User: The target is a lipase domain-containing protein from Schizophora.

Target sequence: MLFKSSSAEEHKSVDITKCSNEKISMIFHGWMESCNTNWVIKLRERLTYHRGGCIICIDYGYWADENYLKLWRNFDIITEVLYKEILSLIHKGLNPRQSFLFGFSYGGHIVSTIGRRLPSKYKFKKIDICDMAGPGFDFFTDHNHKDAADNVQCYSSSIDKGSRFYNCHQNIRLGQCGYTQPASLTQSLYSSHGLCVQIYINAFDHPFYALQNPPRWCATANPAQNLPKYFTIGYKESGYRHIHGDIFVPTGLQYPYNLSKKQLARFQALHGY

Starting minibinder: MKRIRISDNTELEITDDGALRLRYGNTIIQIRELDDGSYLITVVHTDEDGFISFPVYIPRLPRR

Predicted structure:
Amino acid sequence: MLFKSSSAEEHKSVDITKCSNEKISMIFHGWMESCNTNWVIKLRERLTYHRGGCIICIDYGYWADENYLKLWRNFDIITEVLYKEILSLIHKGLNPRQSFLFGFSYGGHIVSTIGRRLPSKYKFKKIDICDMAGPGFDFFTDHNHKDAADNVQCYSSSIDKGSRFYNCHQNIRLGQCGYTQPASLTQSLYSSHGLCVQIYINAFDHPFYALQNPPRWCATANPAQNLPKYFTIGYKESGYRHIHGDIFVPTGLQYPYNLSKKQLARFQALHGY
Amino acid sequence: MKRIRISDNTELEITDDGALRLRYGNTIIQIRELDDGSYLITVVHTDEDGFISFPVYIPRLPRR
Repeated sequence: MLFKSSSAEEHKSVDITKCSNEKISMIFHGWMESCNTNWVIKLRERLTYHRGGCIICIDYGYWADENYLKLWRNFDIITEVLYKEILSLIHKGLNPRQSFLFGFSYGGHIVSTIGRRLPSKYKFKKIDICDMAGPGFDFFTDHNHKDAADNVQCYSSSIDKGSRFYNCHQNIRLGQCGYTQPASLTQSLYSSHGLCVQIYINAFDHPFYALQNPPRWCATANPAQNLPKYFTIGYKESGYRHIHGDIFVPTGLQYPYNLSKKQLARFQALHGY
Repeated sequence: MKRIRISDNTELEITDDGALRLRYGNTIIQIRELDDGSYLITVVHTDEDGFISFPVYIPRLPRR
């Protein structure tokens, strides 16, 4: 089930009564995006197949279709409107303990802020965030994202568009230390920022293996400990609740952007991989 | 975008977003200044069997 929410666009209210006792997934898009954005549709399809239940897309596309500075200045207003919408859904029967939230970029800050603001009795179980927006937010925003849910998992794919703070329960640093994706140098289809959601979606069907140890050239204050060999990342991995800190996942040059075990072994052999 | 071909296997480019990119044979090196004055250098090298890649992050040095 797909929903749109905007202060300027008339959207149908969610009829949550058909989702009573169902698993709920909520998707928060980024700047210049909406619930009609292609990766949002793809993620909804993967969540339908692998999770089931009801899928709610939080559409603030009217607000998100602005210059970035104006969007950034409207953060508190947008978040207040969306907070009230989510609280209304909870009062109508949405169960936060059966809810999964996904946010991209600017939408990552929305989902984290709402999760941190909710009373403890309504705390979400799991939030995944792709390349949480850095510009404007790293300078002025509280970074205690761990308080937003029982588990907050963040994926970093770019240093120019994504946050430079690694302060989630898991910080999955994609590609080159989470700073850039190698594919962004060899093709122009996706930026390193945009590759985060593509990789997250591809991880439903393709294994993305973590390194057991951080690369020597990747600075980290909190490397994850005791990673299993060939530990996979993504929505389907259920073991994350016991693994905290930075997890390094090299990525490839071409769709679907994962590395084979052979390619991973080559990275490990060549220099502290 | 500005592009200069030095030889059949060597090309320099200023990307549309302002990064310096060198292609030398099967190696691409990109240098980008970030918004805080730090630099990101990225390397991709390919061969018949795959590729390797790594970054060099150069923070802005403290003034003292």

Model: All structures and outcomes here are computed predictions, with no experimental confirmation.

User: The first mutant changes the binder's Leu34 to Ile, Val43 to Ala, Val44 to Ala and Phe54 to His. On the target, Leu34 touches Ile159, Val44 touches Pro182, Leu185 and Leu253, and Phe54 meets Trp217; the backbones of Val43 and Phe54 hydrogen-bond to Gln176. Could this cost some grip?

Model: Yes, the predicted grip loosens, and no reliable pose emerges. Trimming Val44 may remove useful hydrophobic contact, but the substitutions cannot be separated.

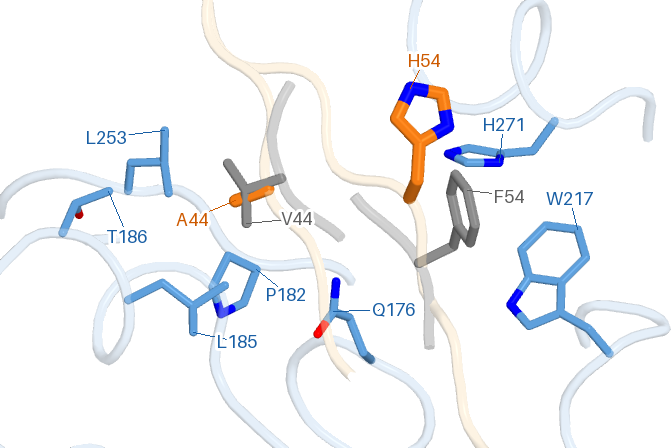
Val44 to Ala and Phe54 to His near target Pro182, Leu185 and Trp217, with old side chains gray, new ones orange and target residues blue. Only one of the repeated predictions is pictured each time, with dashes for its possible hydrogen bonds; the discussion ignores those that don't recur across predictions.

User: Take Asp35 to Lys, Thr42 to Val and Phe54 to Tyr. Asp35 grazes target Arg164, and Thr42 touches target Gln176, Thr180 and Leu185. Would this mutant be predicted to bind less well?

Model: Yes, weaker binding is predicted, with the placement uncertain. Lysine near arginine could be repelled, though that is a guess.

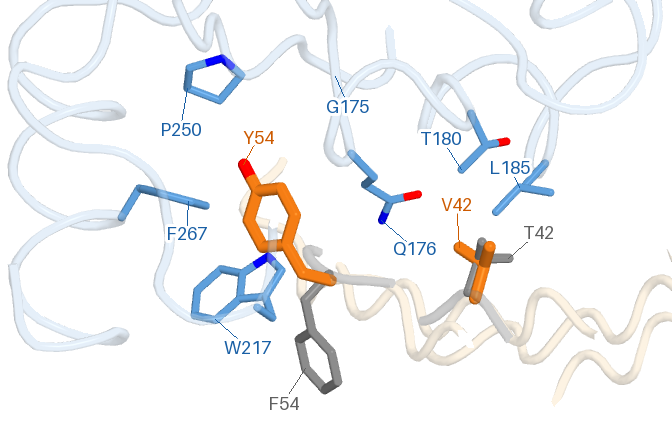
Thr42 to Val and Phe54 to Tyr, with target Gln176, Thr180 and Trp217.

User: Consider Arg21 to Met, Ser38 to Val, Phe51 to Leu and Phe54 to Lys. Arg21 skims target Ser184 and Leu185, Ser38 skims target Arg164, and Phe51 nestles against target Pro182, Gly252, Leu253 and Leu259. Stronger or weaker candidate?

Model: Weaker, the predictions suggest, again without a dependable pose. Removing two interface rings at once may sacrifice too much packing.

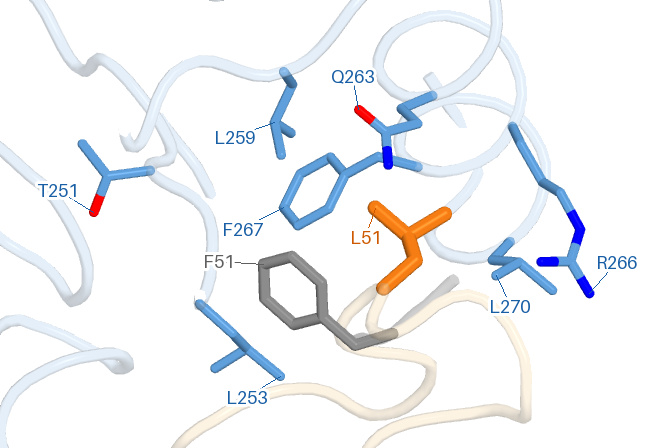
Phe51 to Leu, with target Leu253, Leu259 and Phe267.

User: Binder Leu40, on the fifth strand, contacts target Tyr179 and Thr180. How would you describe the impact of Leu40 to Ile?

Model: Positive, most likely, for predicted binding, so this becomes the reference. Ile40 meets target Ile159 and Tyr179, and binder Ile28 gains contact with target Thr186. Isoleucine's beta-branched shape suits strands and may fit this hydrophobic surface better.

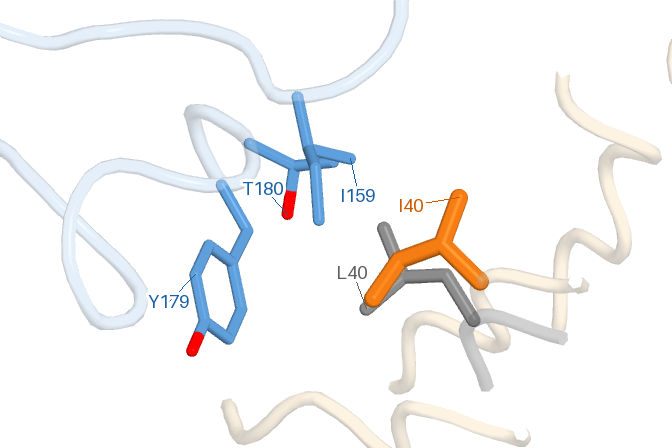
Leu40 to Ile, with target Ile159, Tyr179 and Thr180.

User: Could Gln30 to Val, Asp49 to Ala, Gly50 to Ile and Phe51 to Tyr loosen the grip? Gln30 touches target Leu185, Asp49 makes a backbone hydrogen bond with target Arg266, and Gly50 brushes that arginine.

Model: Yes, the predicted grip loosens greatly, leaving no trustworthy pose. Replacing a flexible glycine could strain the turn, or tyrosine's hydroxyl could suit Phe51's nonpolar pocket poorly.

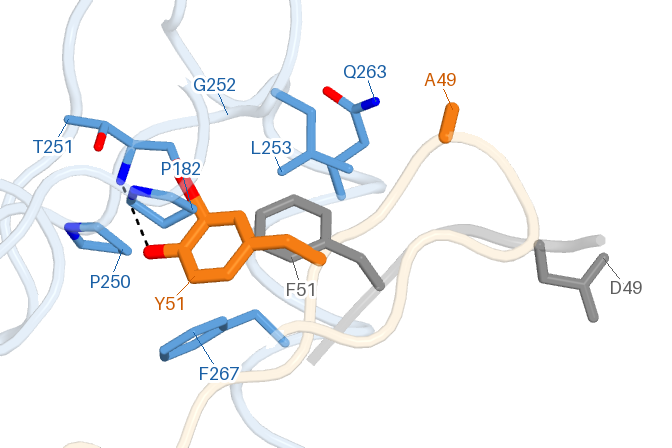
Phe51 to Tyr and Asp49 to Ala, with target Pro182, Leu253 and Phe267.

User: Take Leu34 to Gln, Val44 to Trp and Ser53 to Lys. On the target, Leu34 now touches Ile159, Asp160 and Arg164, Val44 touches Pro182 and Leu185, and Ser53 hydrogen-bonds to Gln176 beside Pro182. Would one anticipate a drop in predicted binding?

Model: Yes, much poorer binding is predicted, and the pose is unresolved. Two bulky replacements may crowd the surface around target Pro182.

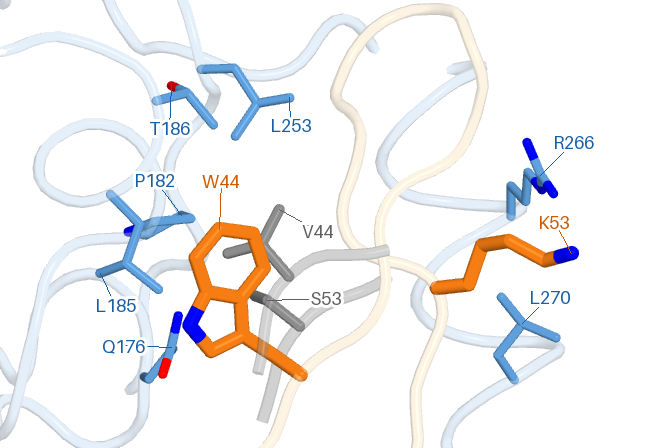
Val44 to Trp and Ser53 to Lys, laid onto the reference pose, with target Gln176, Pro182 and Leu185.

User: Would Phe51 to Asn alone, on the sixth strand facing target Pro182 and Leu253, make a stronger or weaker candidate?

Model: Far weaker, by prediction. Asn51 keeps no consistent contact. Binder Phe54 and Pro55 also lose their packing on target Trp217 and Tyr179, respectively, and binder Tyr57 loses its hydrogen bond to target Arg164. The phenyl ring probably anchors the whole strand, which a small polar amide cannot do.

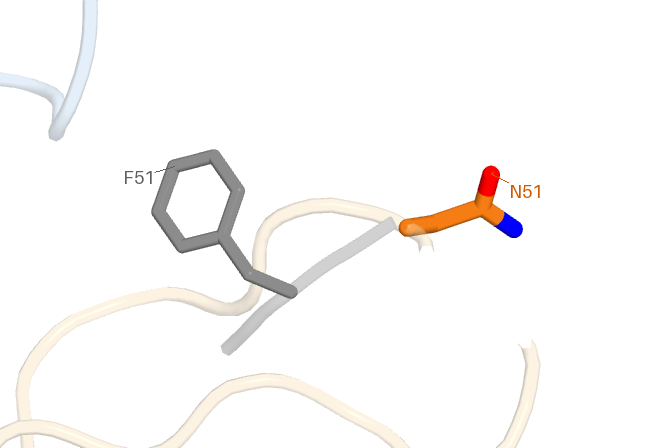
Phe51 to Asn, with the reference binder laid onto the mutant's pose and no target residues drawn.

User: What is the impact of Arg21 to Met, Gln30 to Met, Phe51 to Met and Phe54 to Leu? Arg21 now hydrogen-bonds to target Ser184's backbone, Gln30 touches target Leu185, and both rings sit as before.

Model: Probably negative for modelled binding. On the target, Met21 and Met30 touch Leu185, Met51 touches Pro182, Leu253 and Phe267, and Leu54 touches Trp217 and His271. These greasy contacts apparently fail to repay the lost rings and hydrogen bond.

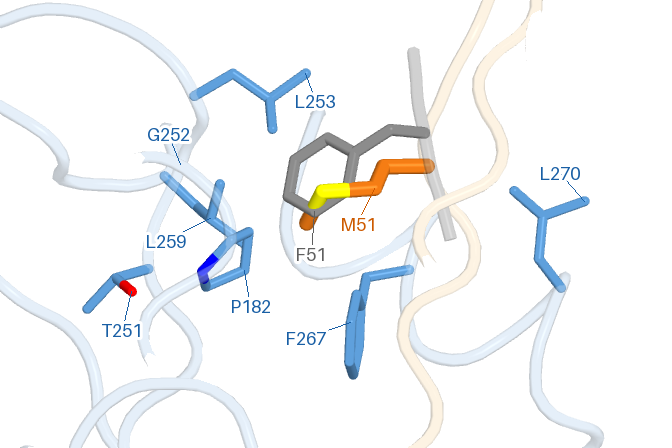
Phe51 to Met, with target Pro182, Leu253 and Phe267.

User: Binder Phe54 rests on target Trp217. Could Phe54 to Trp cost some grip?

Model: Yes, the computed grip loosens. Trp54 keeps that contact and adds a backbone hydrogen bond to target Gln176, while binder Ile28 loses target Thr186. The contacts don't clearly explain the decline.

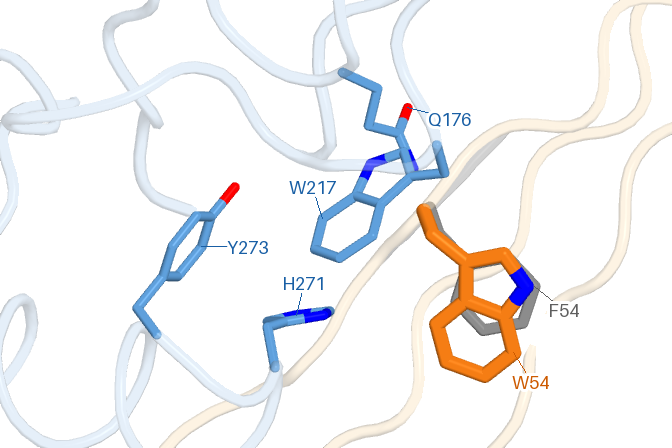
Phe54 to Trp, with target Gln176, Trp217 and His271.

User: Would one anticipate lower predicted affinity from Phe51 to Trp, in the pocket of target Pro182, Gly252, Leu253 and Leu259?

Model: Yes, weaker binding is predicted, although Trp51 retains those partners and adds target Thr251 and Phe267. Touching more need not mean fitting better; the pocket may prefer phenylalanine's size and shape.

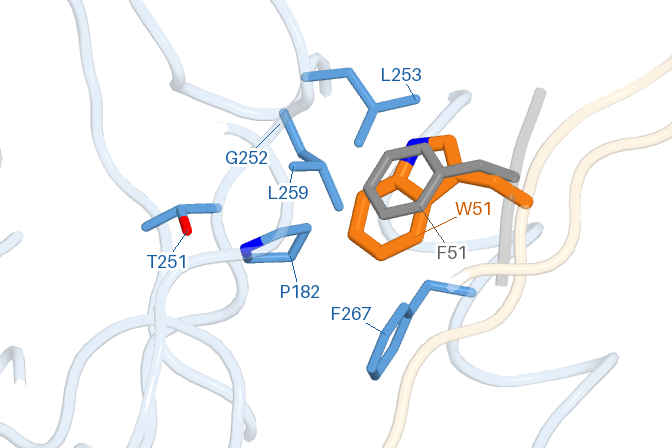
Phe51 to Trp, with target Pro182, Thr251, Leu253 and Phe267.

User: Consider Asp35 to Trp, Thr42 to Ser, Ser53 to Ala and Phe54 to His. On the target, Asp35 grazes Pro135 and Arg164 from its loop, Thr42 touches Thr180 and Leu185, Ser53 hydrogen-bonds to Gln176, and Phe54 meets Trp217. Stronger or weaker?

Model: Stronger, it seems from the predictions, and all four enter the reference. Trp35 covers target Gly134, Pro135, Asp138 and Phe139. Ser42 hydrogen-bonds to target Gln176 and Thr180, Ala53 lies against target Gln176 and Pro182, and His54 stays on target Trp217. Tryptophan's newly buried surface could help, but no substitution earns individual credit.

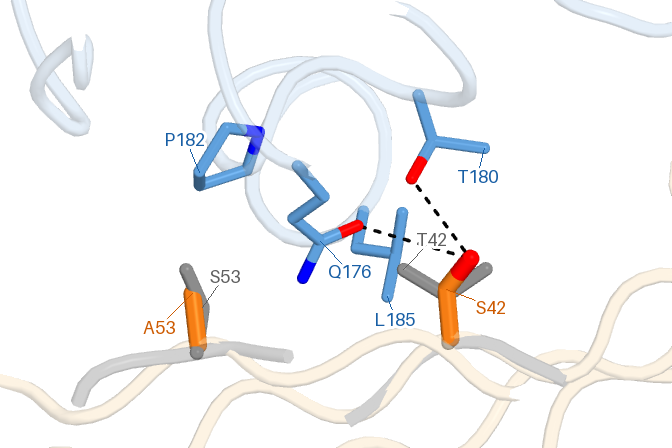
Ser53 to Ala and Thr42 to Ser, with target Gln176, Thr180 and Pro182.

User: How would you describe the impact of Ile40 to Gln, Phe51 to Thr and Ile52 to Leu? Ile40 touches target Ile159 and Tyr179, Phe51 fills its pocket, and Ile52 touches target Leu270.

Model: Most likely negative for predicted binding. On the target, Gln40 hydrogen-bonds to Thr180 and Tyr179's backbone, Leu52 reaches Pro182 and His271, and Thr51 shifts to Phe267 and Leu270. Binder Ser42 and Ala53 lose contacts. The new hydrogen bonds probably cannot offset losing the ring.

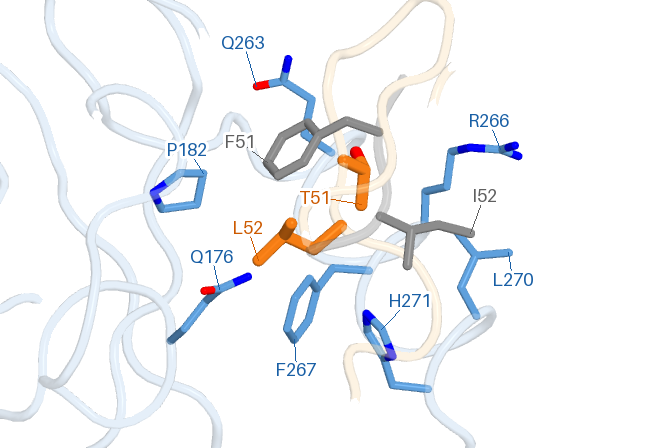
Phe51 to Thr and Ile52 to Leu, with target Pro182, Phe267 and Leu270.

User: Could Trp35 to Asp, His54 to Trp and Pro55 to Thr cost some grip? Trp35 covers the patch around target Pro135, His54 meets target Trp217, and Pro55 touches target Gln176, Cys177, Tyr179 and Trp217.

Model: No, the predicted grip stays about the same, and the reference stands. On the target, Asp35 only skims Pro135, Trp54 adds His271, and Thr55 retains Gln176 and Cys177. Binder Ser42 and Val43 lose hydrogen bonds to target Gln176. Either Trp35 is dispensable or the other substitutions compensate.

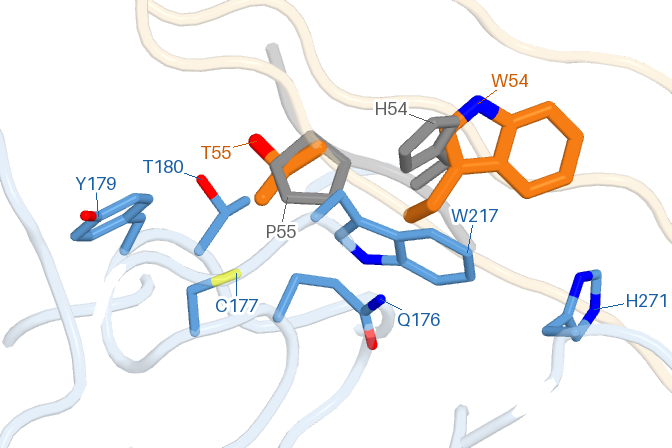
Pro55 to Thr and His54 to Trp, with target Gln176, Cys177 and Trp217.

User: Take Asp47 to Ala, Pro55 to Ala and Tyr57 to Ile. Asp47 forms a salt bridge with target Arg266, Pro55 sits as before, and Tyr57 touches target Ile159 and Tyr179 and hydrogen-bonds to target Arg164. Would this mutant be expected to bind less well?

Model: No; better binding is predicted, making this the reference. Ala47 has no lasting contact, but binder Asp49 takes over the salt bridge. On the target, Ala55 keeps Gln176 and Tyr179, Ile57 keeps Ile159 and Tyr179, and His54 gains His271, while Ser42 loses both hydrogen bonds. Removing proline may let the strand settle better, though that is not isolated.

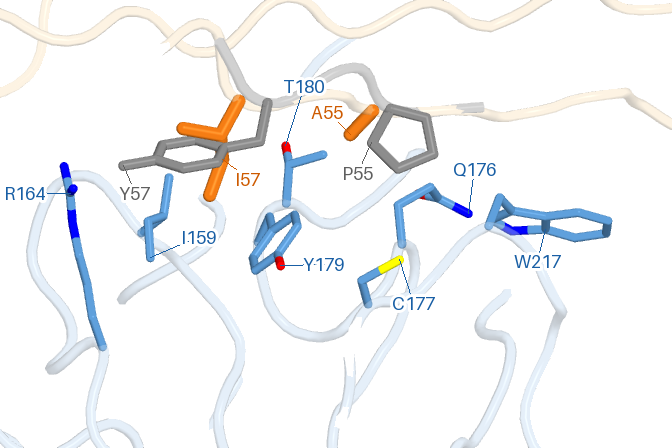
Pro55 to Ala and Tyr57 to Ile, with target Ile159, Gln176 and Tyr179.

User: Consider Val44 to Phe, Asp49 to Glu and His54 to Thr. On the target, Val44 touches Pro182, Leu185 and Thr186, Asp49 pairs with Arg266, and His54 meets Trp217 and His271. Stronger or weaker?

Model: Much weaker, the predictions indicate, and the binder shifts. On the target, Phe44 meets Gln176, Thr180 and Leu185, Glu49 trades Arg266 for Gln263, and Thr54 makes only a backbone hydrogen bond to Gln176. Binder Phe51 loses target Pro182. Bulk at position 44 may push the binder aside.

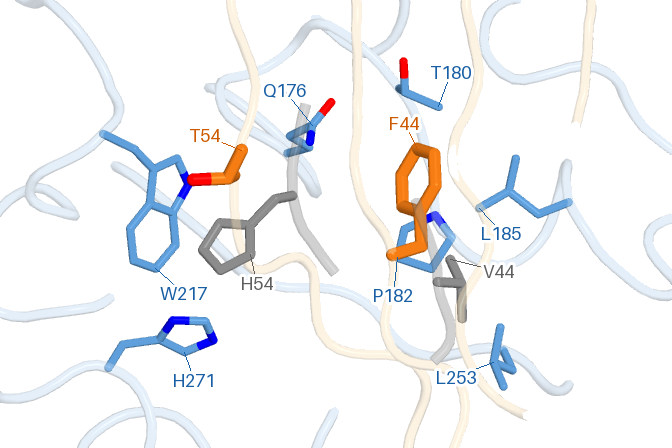
Val44 to Phe and His54 to Thr, with target Gln176, Leu185 and Trp217.

User: Which design is best overall, and what does this target want?

Model: The best carries Asp35 to Trp, Leu40 to Ile, Thr42 to Ser, Asp47 to Ala, Ser53 to Ala, Phe54 to His, Pro55 to Ala and Tyr57 to Ile. Its predicted binding is far better than the start's, with a confidently modelled interface.

Final sequence: MKRIRISDNTELEITDDGALRLRYGNTIIQIRELWDGSYIISVVHTAEDGFIAHAVIIPRLPRR

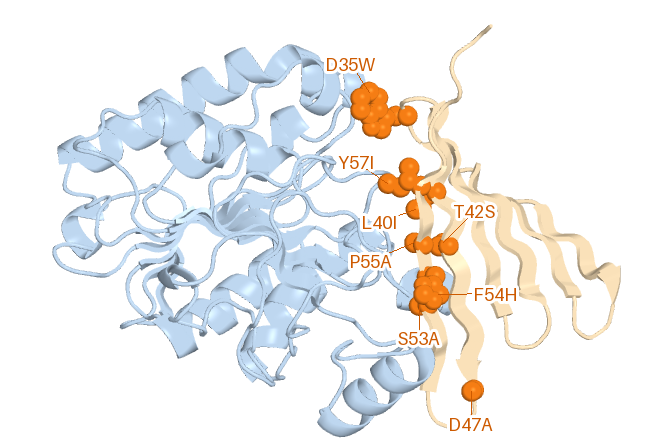
The final complex, with the target pale blue, the binder pale orange and changed side chains as orange spheres.

The predictions favor phenylalanine at binder position 51, against target Pro182, Leu253 and Leu259, and isoleucine at 40, against target Ile159 and Tyr179. Both preferences rest on single substitutions.

More tentatively, they favor valine at 44 beside target Leu185, small residues at 42, 53 and 55, histidine or phenylalanine at 54 against target Trp217, and isoleucine at 57. Trp35 adds contact but may be optional. Binder Asp36 and Asp49 supply negative charges for target Arg164 and Arg266.

They argue against a small polar residue or tryptophan at 51 and, from combined mutants only, against shrinking or enlarging Val44.